Biochemist: The target is an HMA domain-containing protein from Pseudomonadota: MQLSVDDMTCQHCARAITEAVREADPAASVIVDVGAQCVTVAADVSSGVIVTTISDAGYTAVIRAG

The starting antibody Fv, numbered sequentially along each chain, is: VH: EVKLVESGGGLVQPGGSLKLSCAASGITFSSYLMSWVRQTPEKRLEWVAYISKRGSDQYYPDTVKGRFTISRDNAKNSLYLQMSSLRSEDTAMYYCARIQRFGPSSYLMDVWGAGTTVTVSS VL: DIQMTQSPSSLSASLGGKVTITCKASQDIGKHLAWYQHKPGKGPRLLIQYANTLQPDIPSRFTGSGSGRDYSFSISNLEPEDIAIYYCLQAKSDYTFGGGTQLEIK

Structural biologist: Every structure and binding verdict here comes from computation, not measurement.

Biochemist: What happens with VH serine 56 to histidine and VL tyrosine 95 to phenylalanine?

Structural biologist: VH Ser56 has no steady contact, and VL Tyr95 rests against target His12. The design ranks better and becomes the current lead. Phenylalanine keeps that packing, the new histidine finds no steady partner, and VH Tyr107 gains contact with target Cys10. Neither substitution can be credited alone.

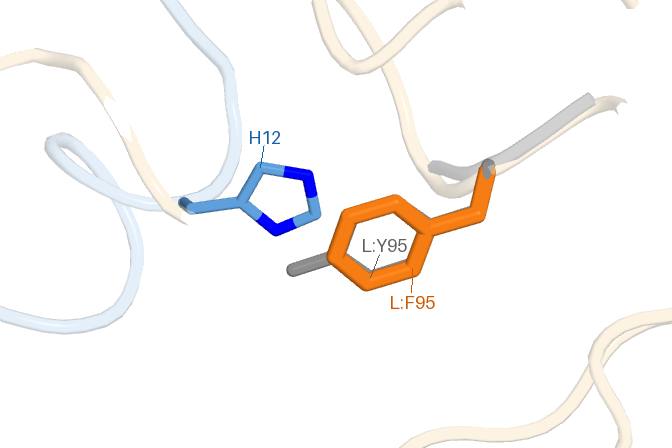
VL tyrosine 95 to phenylalanine beside target His12, with the old side chain gray, the new one orange and target residues blue. The close-ups each come from a single predicted structure, whose polar contacts are dashed; a bond that most other predictions lack is treated as absent in the text.

Biochemist: And VH tyrosine 59 to tryptophan with VL lysine 92 to arginine?

Structural biologist: The tyrosine touches target Arg15 and hydrogen-bonds to Glu19; the lysine bonds to the target backbone at Thr9 and Gln11. Predicted binding is weaker than the current lead's. The Glu19 and Thr9 bonds disappear, and the missing tyrosine hydroxyl may be responsible.

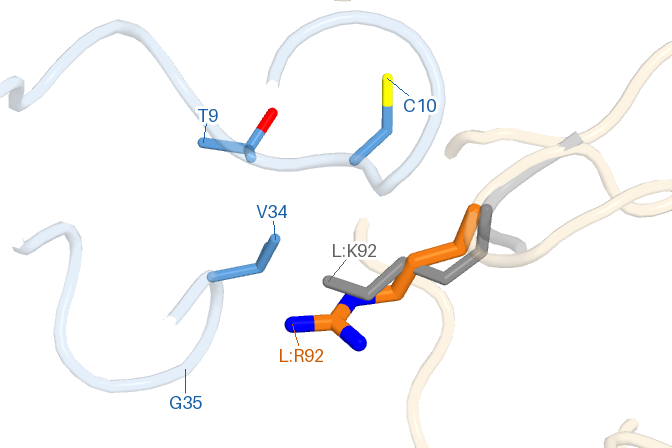
VL lysine 92 to arginine near target Thr9 and Cys10.

Biochemist: What about VH tyrosine 59 to histidine and serine 105 to tyrosine?

Structural biologist: VH Tyr59 spans target Arg15 and Glu19, while the serine hydrogen-bonds to target Asp7 and Thr9. This ranks far worse. Histidine bonds to Arg15 instead of Glu19, and the new tyrosine only grazes the target loop, probably too bulky to fit against it.

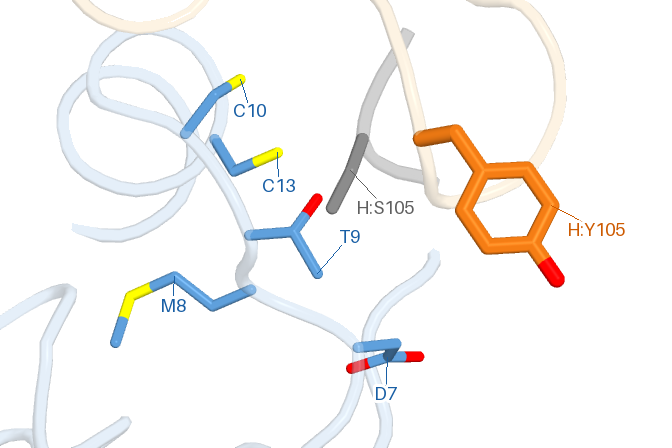
VH serine 105 to tyrosine near target Asp7, Thr9 and Cys10.

Biochemist: Suppose VH aspartate 57 to glutamate, tyrosine 59 to leucine and serine 105 to alanine accompany VL lysine 92 to asparagine?

Structural biologist: The aspartate and tyrosine meet target Glu19; the serine and lysine bond to target Thr9. Predicted binding is greatly reduced. No reliable complex emerges, perhaps because hydrogen-bonding groups are removed at both patches.

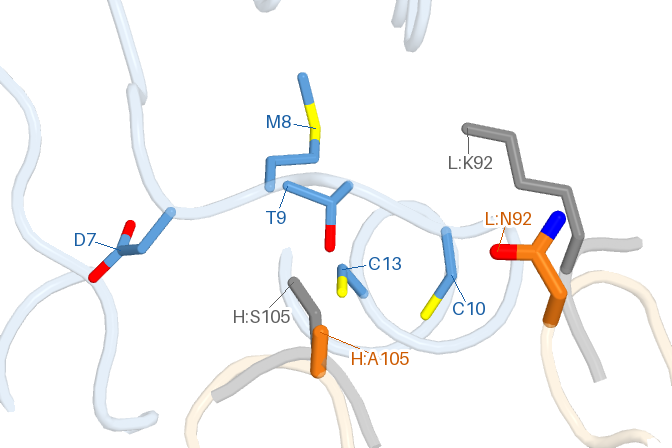
VH serine 105 to alanine and VL lysine 92 to asparagine near target Asp7 and Thr9.

Biochemist: How about VH tyrosine 107 to alanine with VL aspartate 94 to proline?

Structural biologist: The tyrosine covers target Cys10, His12 and Cys13. The aspartate pairs with target Arg15, and its backbone bonds to Gln11 and His12. These substitutions are expected to hurt badly. The pose is uncertain, but losing a ring and a backbone NH are plausible causes.

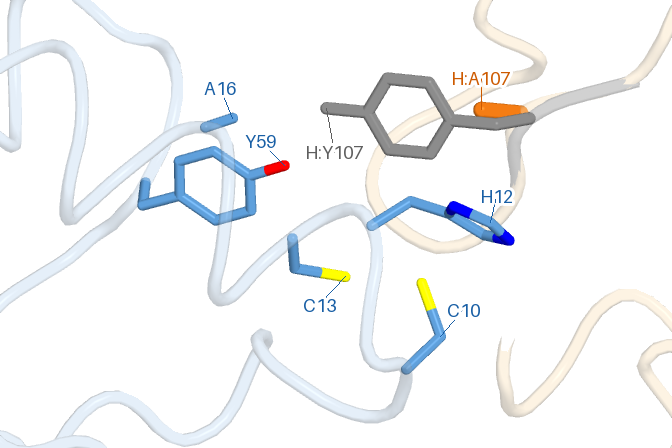
VH tyrosine 107 to alanine, overlaid on the earlier pose, near target Cys10, His12 and Cys13.

Biochemist: And VH arginine 54 to asparagine with proline 104 to arginine?

Structural biologist: VH Arg54 forms a salt bridge with target Glu23; the proline lies against target Asp7 and Tyr59. The design ranks worse. Asparagine hydrogen-bonds to Glu23 and the new arginine pairs with Asp7, but VH Ser105 loses its bonds to the target backbone, suggesting a disturbed loop fit.

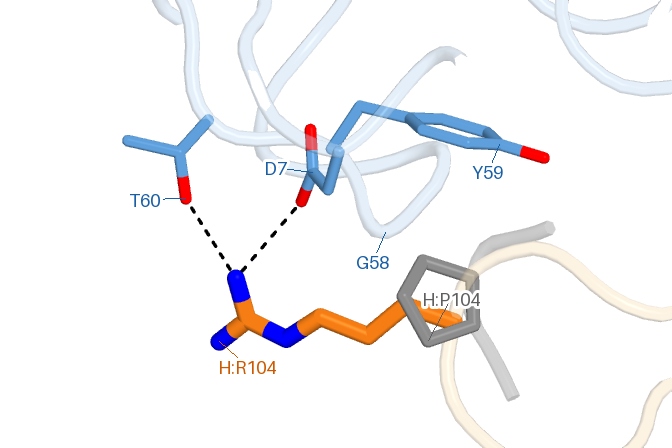
VH proline 104 to arginine near target Asp7, Tyr59 and Thr60.

Biochemist: What of VH serine 52 to proline and aspartate 57 to glycine, plus VL aspartate 94 to asparagine and phenylalanine 95 to isoleucine?

Structural biologist: The VH pair sits by target Glu19, the VL pair by target Gln11, His12 and Arg15. Predicted binding is much weaker. Without a dependable pose, I can only suspect the lost charge beside Arg15 and the lost ring beside His12.

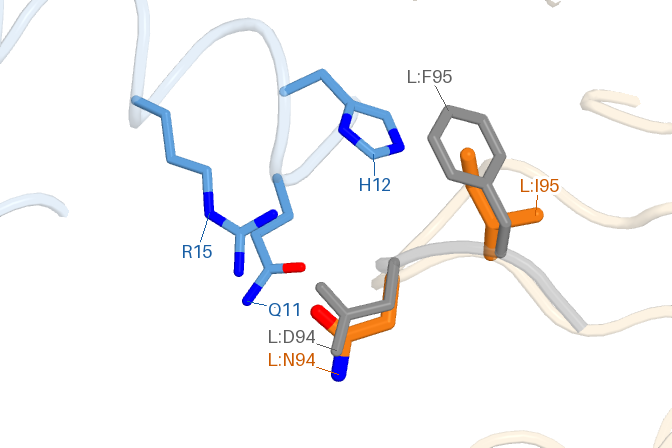
VL aspartate 94 to asparagine and phenylalanine 95 to isoleucine, overlaid on the earlier pose, near target His12 and Arg15.

Biochemist: How do VH tyrosine 50 to asparagine and tyrosine 59 to phenylalanine fare?

Structural biologist: The first tyrosine hydrogen-bonds to target His12 and Arg15, the second to Glu19. This ranks far worse. Asparagine hardly reaches His12, and phenylalanine keeps its Arg15 packing without the Glu19 bond. This target helix seems to favor rings bearing hydroxyls.

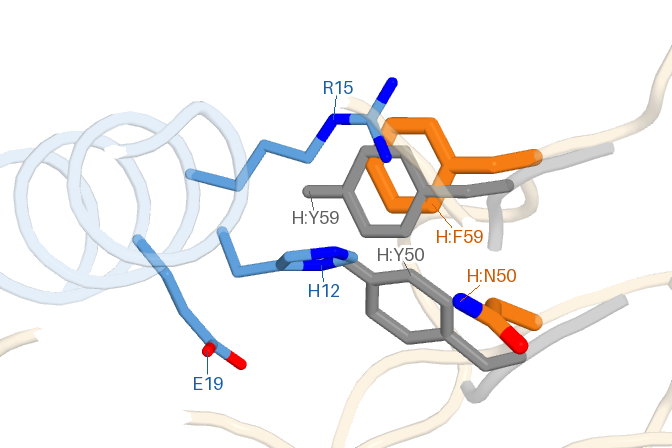
VH tyrosine 50 to asparagine and tyrosine 59 to phenylalanine near target His12, Arg15 and Glu19.

Biochemist: And VH proline 104 to arginine and tyrosine 107 to glycine, with VL lysine 92 to tyrosine and phenylalanine 95 to tyrosine?

Structural biologist: Together the originals contact target Asp7, Thr9 through Cys13, and Tyr59. Predicted binding is sharply reduced. The antibody cannot be placed reliably; glycine may leave a hole over the target cysteines.

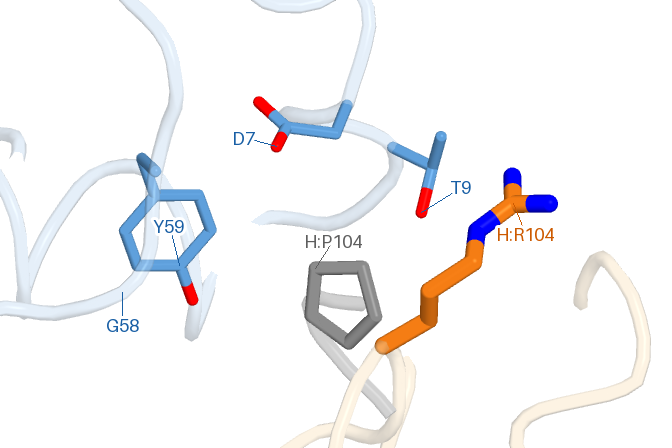
VH proline 104 to arginine near target Asp7 and Tyr59.

Biochemist: What about VH serine 52 to threonine, arginine 54 to serine and tyrosine 107 to phenylalanine, with VL phenylalanine 95 to tyrosine?

Structural biologist: In order, the originals brush target Glu19, pair with Glu23, cover the cysteines while bonding to target Tyr59, and touch His12. The combination is expected to hurt. Both rings keep their packing and threonine bonds to Glu19, but VH Tyr59 loses its Glu19 bond and the Glu23 bridge goes, possibly outweighing that gain.

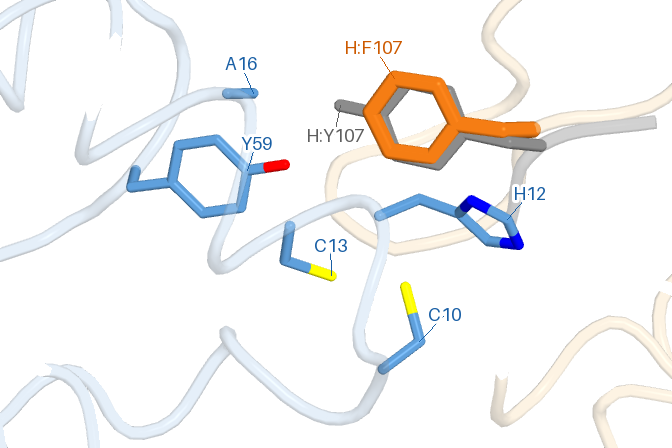
VH tyrosine 107 to phenylalanine near target Cys10, His12, Cys13 and Tyr59.

Biochemist: And VH proline 104 to glycine and tyrosine 107 to phenylalanine, with VL alanine 91 to serine and lysine 92 to leucine?

Structural biologist: Both VH residues bond to target Tyr59, the alanine skims target Cys10 and His12, and the lysine bonds to target Thr9 and Gln11. Predicted binding is stronger, making this the current lead. The glycine and serine backbones bond to Thr9 and His12 respectively, phenylalanine keeps the ring packing, and leucine settles against Cys10. Several hydrogen bonds vanish, so a better nonpolar fit may compensate, though no substitution is isolated.

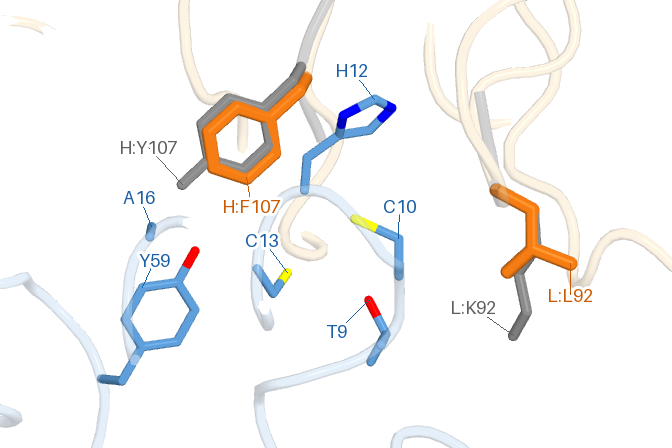
VH tyrosine 107 to phenylalanine and VL lysine 92 to leucine near target Cys10, His12 and Cys13.

Biochemist: From there, what about VH serine 52 to tyrosine, arginine 101 to lysine and glycine 103 to isoleucine, with VL serine 93 to aspartate?

Structural biologist: The serines graze target Glu19 and Gln11, the arginine contacts target Gly58 and Tyr59, and the glycine has no steady partner. This ranks far worse. Lysine preserves the arginine's contacts, isoleucine adds none, and aspartate meets Gln11. Tyrosine presses on target Ala16 and Glu19, perhaps displacing VH Asp57 and Tyr59, which lose contacts with that glutamate.

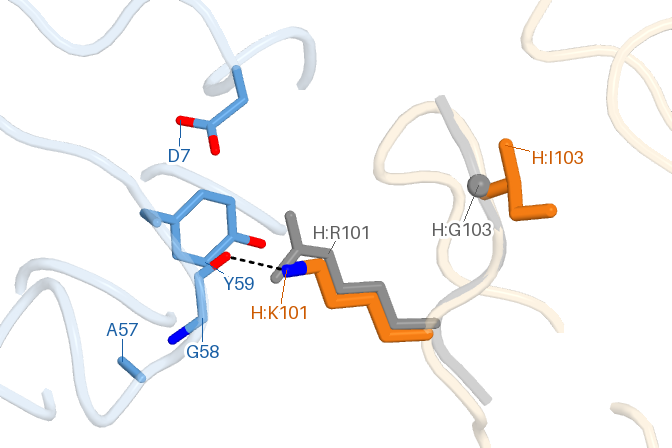
VH arginine 101 to lysine and glycine 103 to isoleucine near target Gly58 and Tyr59.

Biochemist: And VH aspartate 57 to glycine, arginine 101 to lysine and glycine 104 to aspartate, with VL serine 93 to asparagine?

Structural biologist: The originals meet target Glu19, Gly58, Thr9 and, faintly, Gln11, respectively. Predicted binding is far weaker. Asparagine leans on Gln11, but the Gly58 and Thr9 bonds disappear. Aspartate may not adopt the backbone shape that glycine allows.

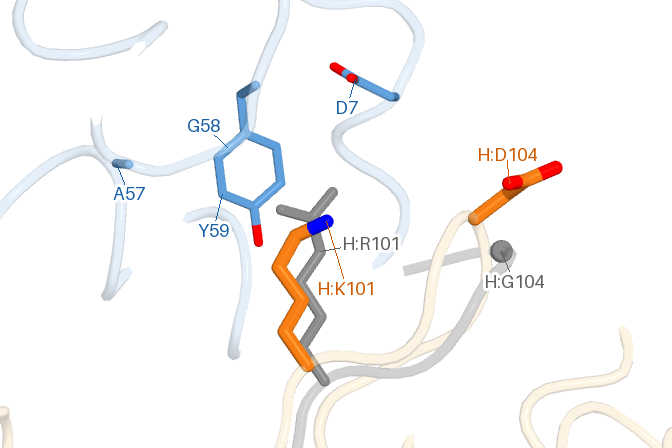
VH arginine 101 to lysine and glycine 104 to aspartate near target Asp7 and Gly58.

Biochemist: What does VH tyrosine 50 to tryptophan do alongside VL phenylalanine 95 to serine?

Structural biologist: Both original rings lie against target His12. The pair is expected to hurt severely. No trustworthy pose results; enlarging one ring and removing the other probably spoils that histidine's niche.

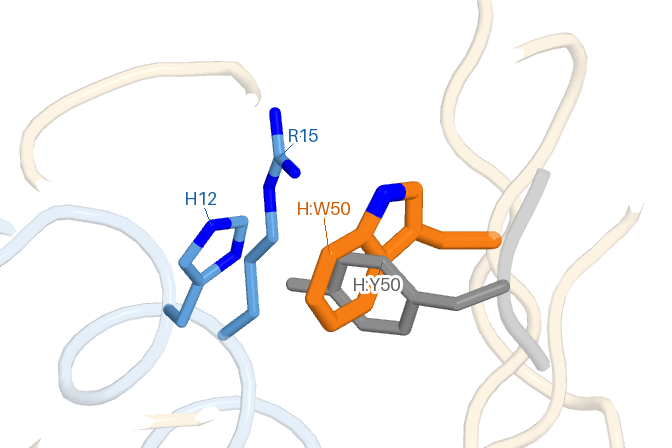
VH tyrosine 50 to tryptophan near target His12 and Arg15.

Biochemist: And, all in VH, tyrosine 50 to valine, tyrosine 59 to asparagine, serine 105 to glycine and phenylalanine 107 to leucine?

Structural biologist: The rings line the target from Cys10 to Glu19, and the serine bonds to target Asp7. Predicted binding is heavily reduced. The arrangement is unresolved, but smaller side chains presumably cannot cover that surface.

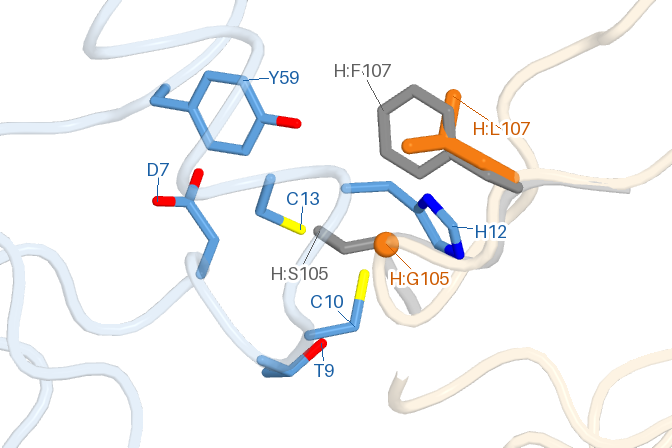
VH phenylalanine 107 to leucine and serine 105 to glycine, overlaid on the earlier pose, near target Asp7, Cys10 and His12.

Biochemist: How about VH serine 105 to glutamine with VL aspartate 94 to glycine?

Structural biologist: The serine bonds to the backbone of target Asp7; the aspartate pairs with target Arg15. The design ranks much worse. Both interactions go, although glycine keeps the backbone bonds to target Gln11 and His12. Serine's small size, aspartate's charge or both probably matter.

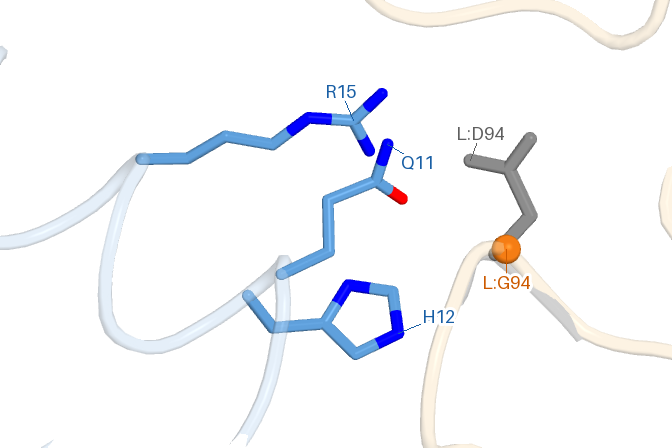
VL aspartate 94 to glycine near target Gln11, His12 and Arg15.

Biochemist: And VH lysine 53 to proline, arginine 54 to asparagine and glutamine 100 to lysine, with VL leucine 92 to methionine?

Structural biologist: VH Lys53 and Gln100 lack steady contacts, the arginine pairs with target Glu23, and the leucine contacts target Cys10 and Gln11. Predicted binding is improved, so this becomes the current lead. Methionine keeps leucine's contacts, VH Asn54 and His56 hydrogen-bond to Glu23, and VL His32 gains packing against Cys10. These may offset VH Asp57 now lying near the like-charged Glu23, but individual contributions are unclear.

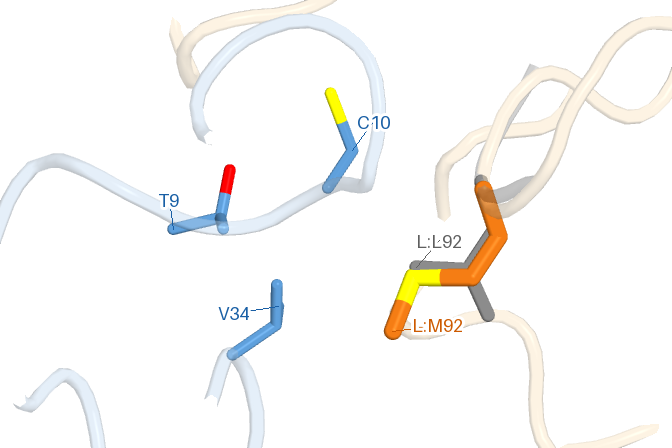
VL leucine 92 to methionine near target Thr9, Cys10 and Val34.

Biochemist: Which design is best overall?

Structural biologist: That last one, which ranks far better than the start and has a confidently predicted interface. It carries VH Pro53, Asn54, His56, Lys100, Gly104 and Phe107, with VL Ser91, Met92 and Phe95: VH: EVKLVESGGGLVQPGGSLKLSCAASGITFSSYLMSWVRQTPEKRLEWVAYISPNGHDQYYPDTVKGRFTISRDNAKNSLYLQMSSLRSEDTAMYYCARIKRFGGSSFLMDVWGAGTTVTVSS VL: DIQMTQSPSSLSASLGGKVTITCKASQDIGKHLAWYQHKPGKGPRLLIQYANTLQPDIPSRFTGSGSGRDYSFSISNLEPEDIAIYYCLQSMSDFTFGGGTQLEIK

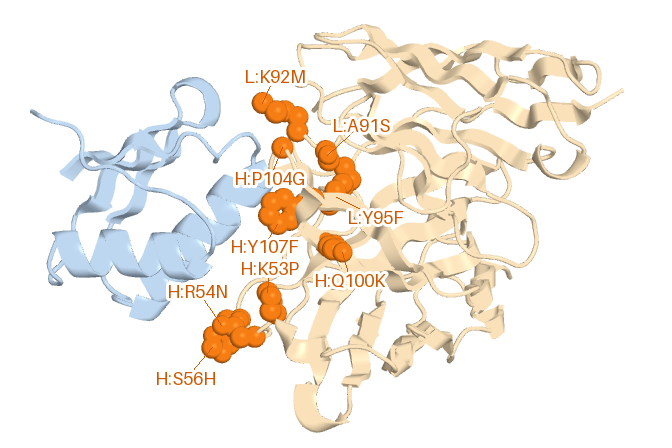
The whole final complex, with the target pale blue, the binder pale orange and side chains that differ from the start as orange spheres.

Biochemist: So what does this target want from a binder?

Structural biologist: The predictions favor aromatic rings around target His12, at VH 50, VH 107 and VL 95; the latter two need no hydroxyl. Along the same helix, they favor VH Tyr50 and Tyr59 hydrogen-bonding to target Arg15 and Glu19, with VL Asp94 countering that arginine's charge. Against the target's Asp7-to-Cys10 loop, the best designs use compact VH Gly104 and Ser105 and a nonpolar leucine or methionine at VL 92, while retaining VH Arg101 and VL His32. Neutral polar partners appear adequate for target Glu23.

Designs rank worse when they strip those rings, add bulk at VH 104 or 105, remove the VL 94 charge or break VH Tyr59's bond to target Glu19. Since substitutions always come in groups, each preference remains an inference.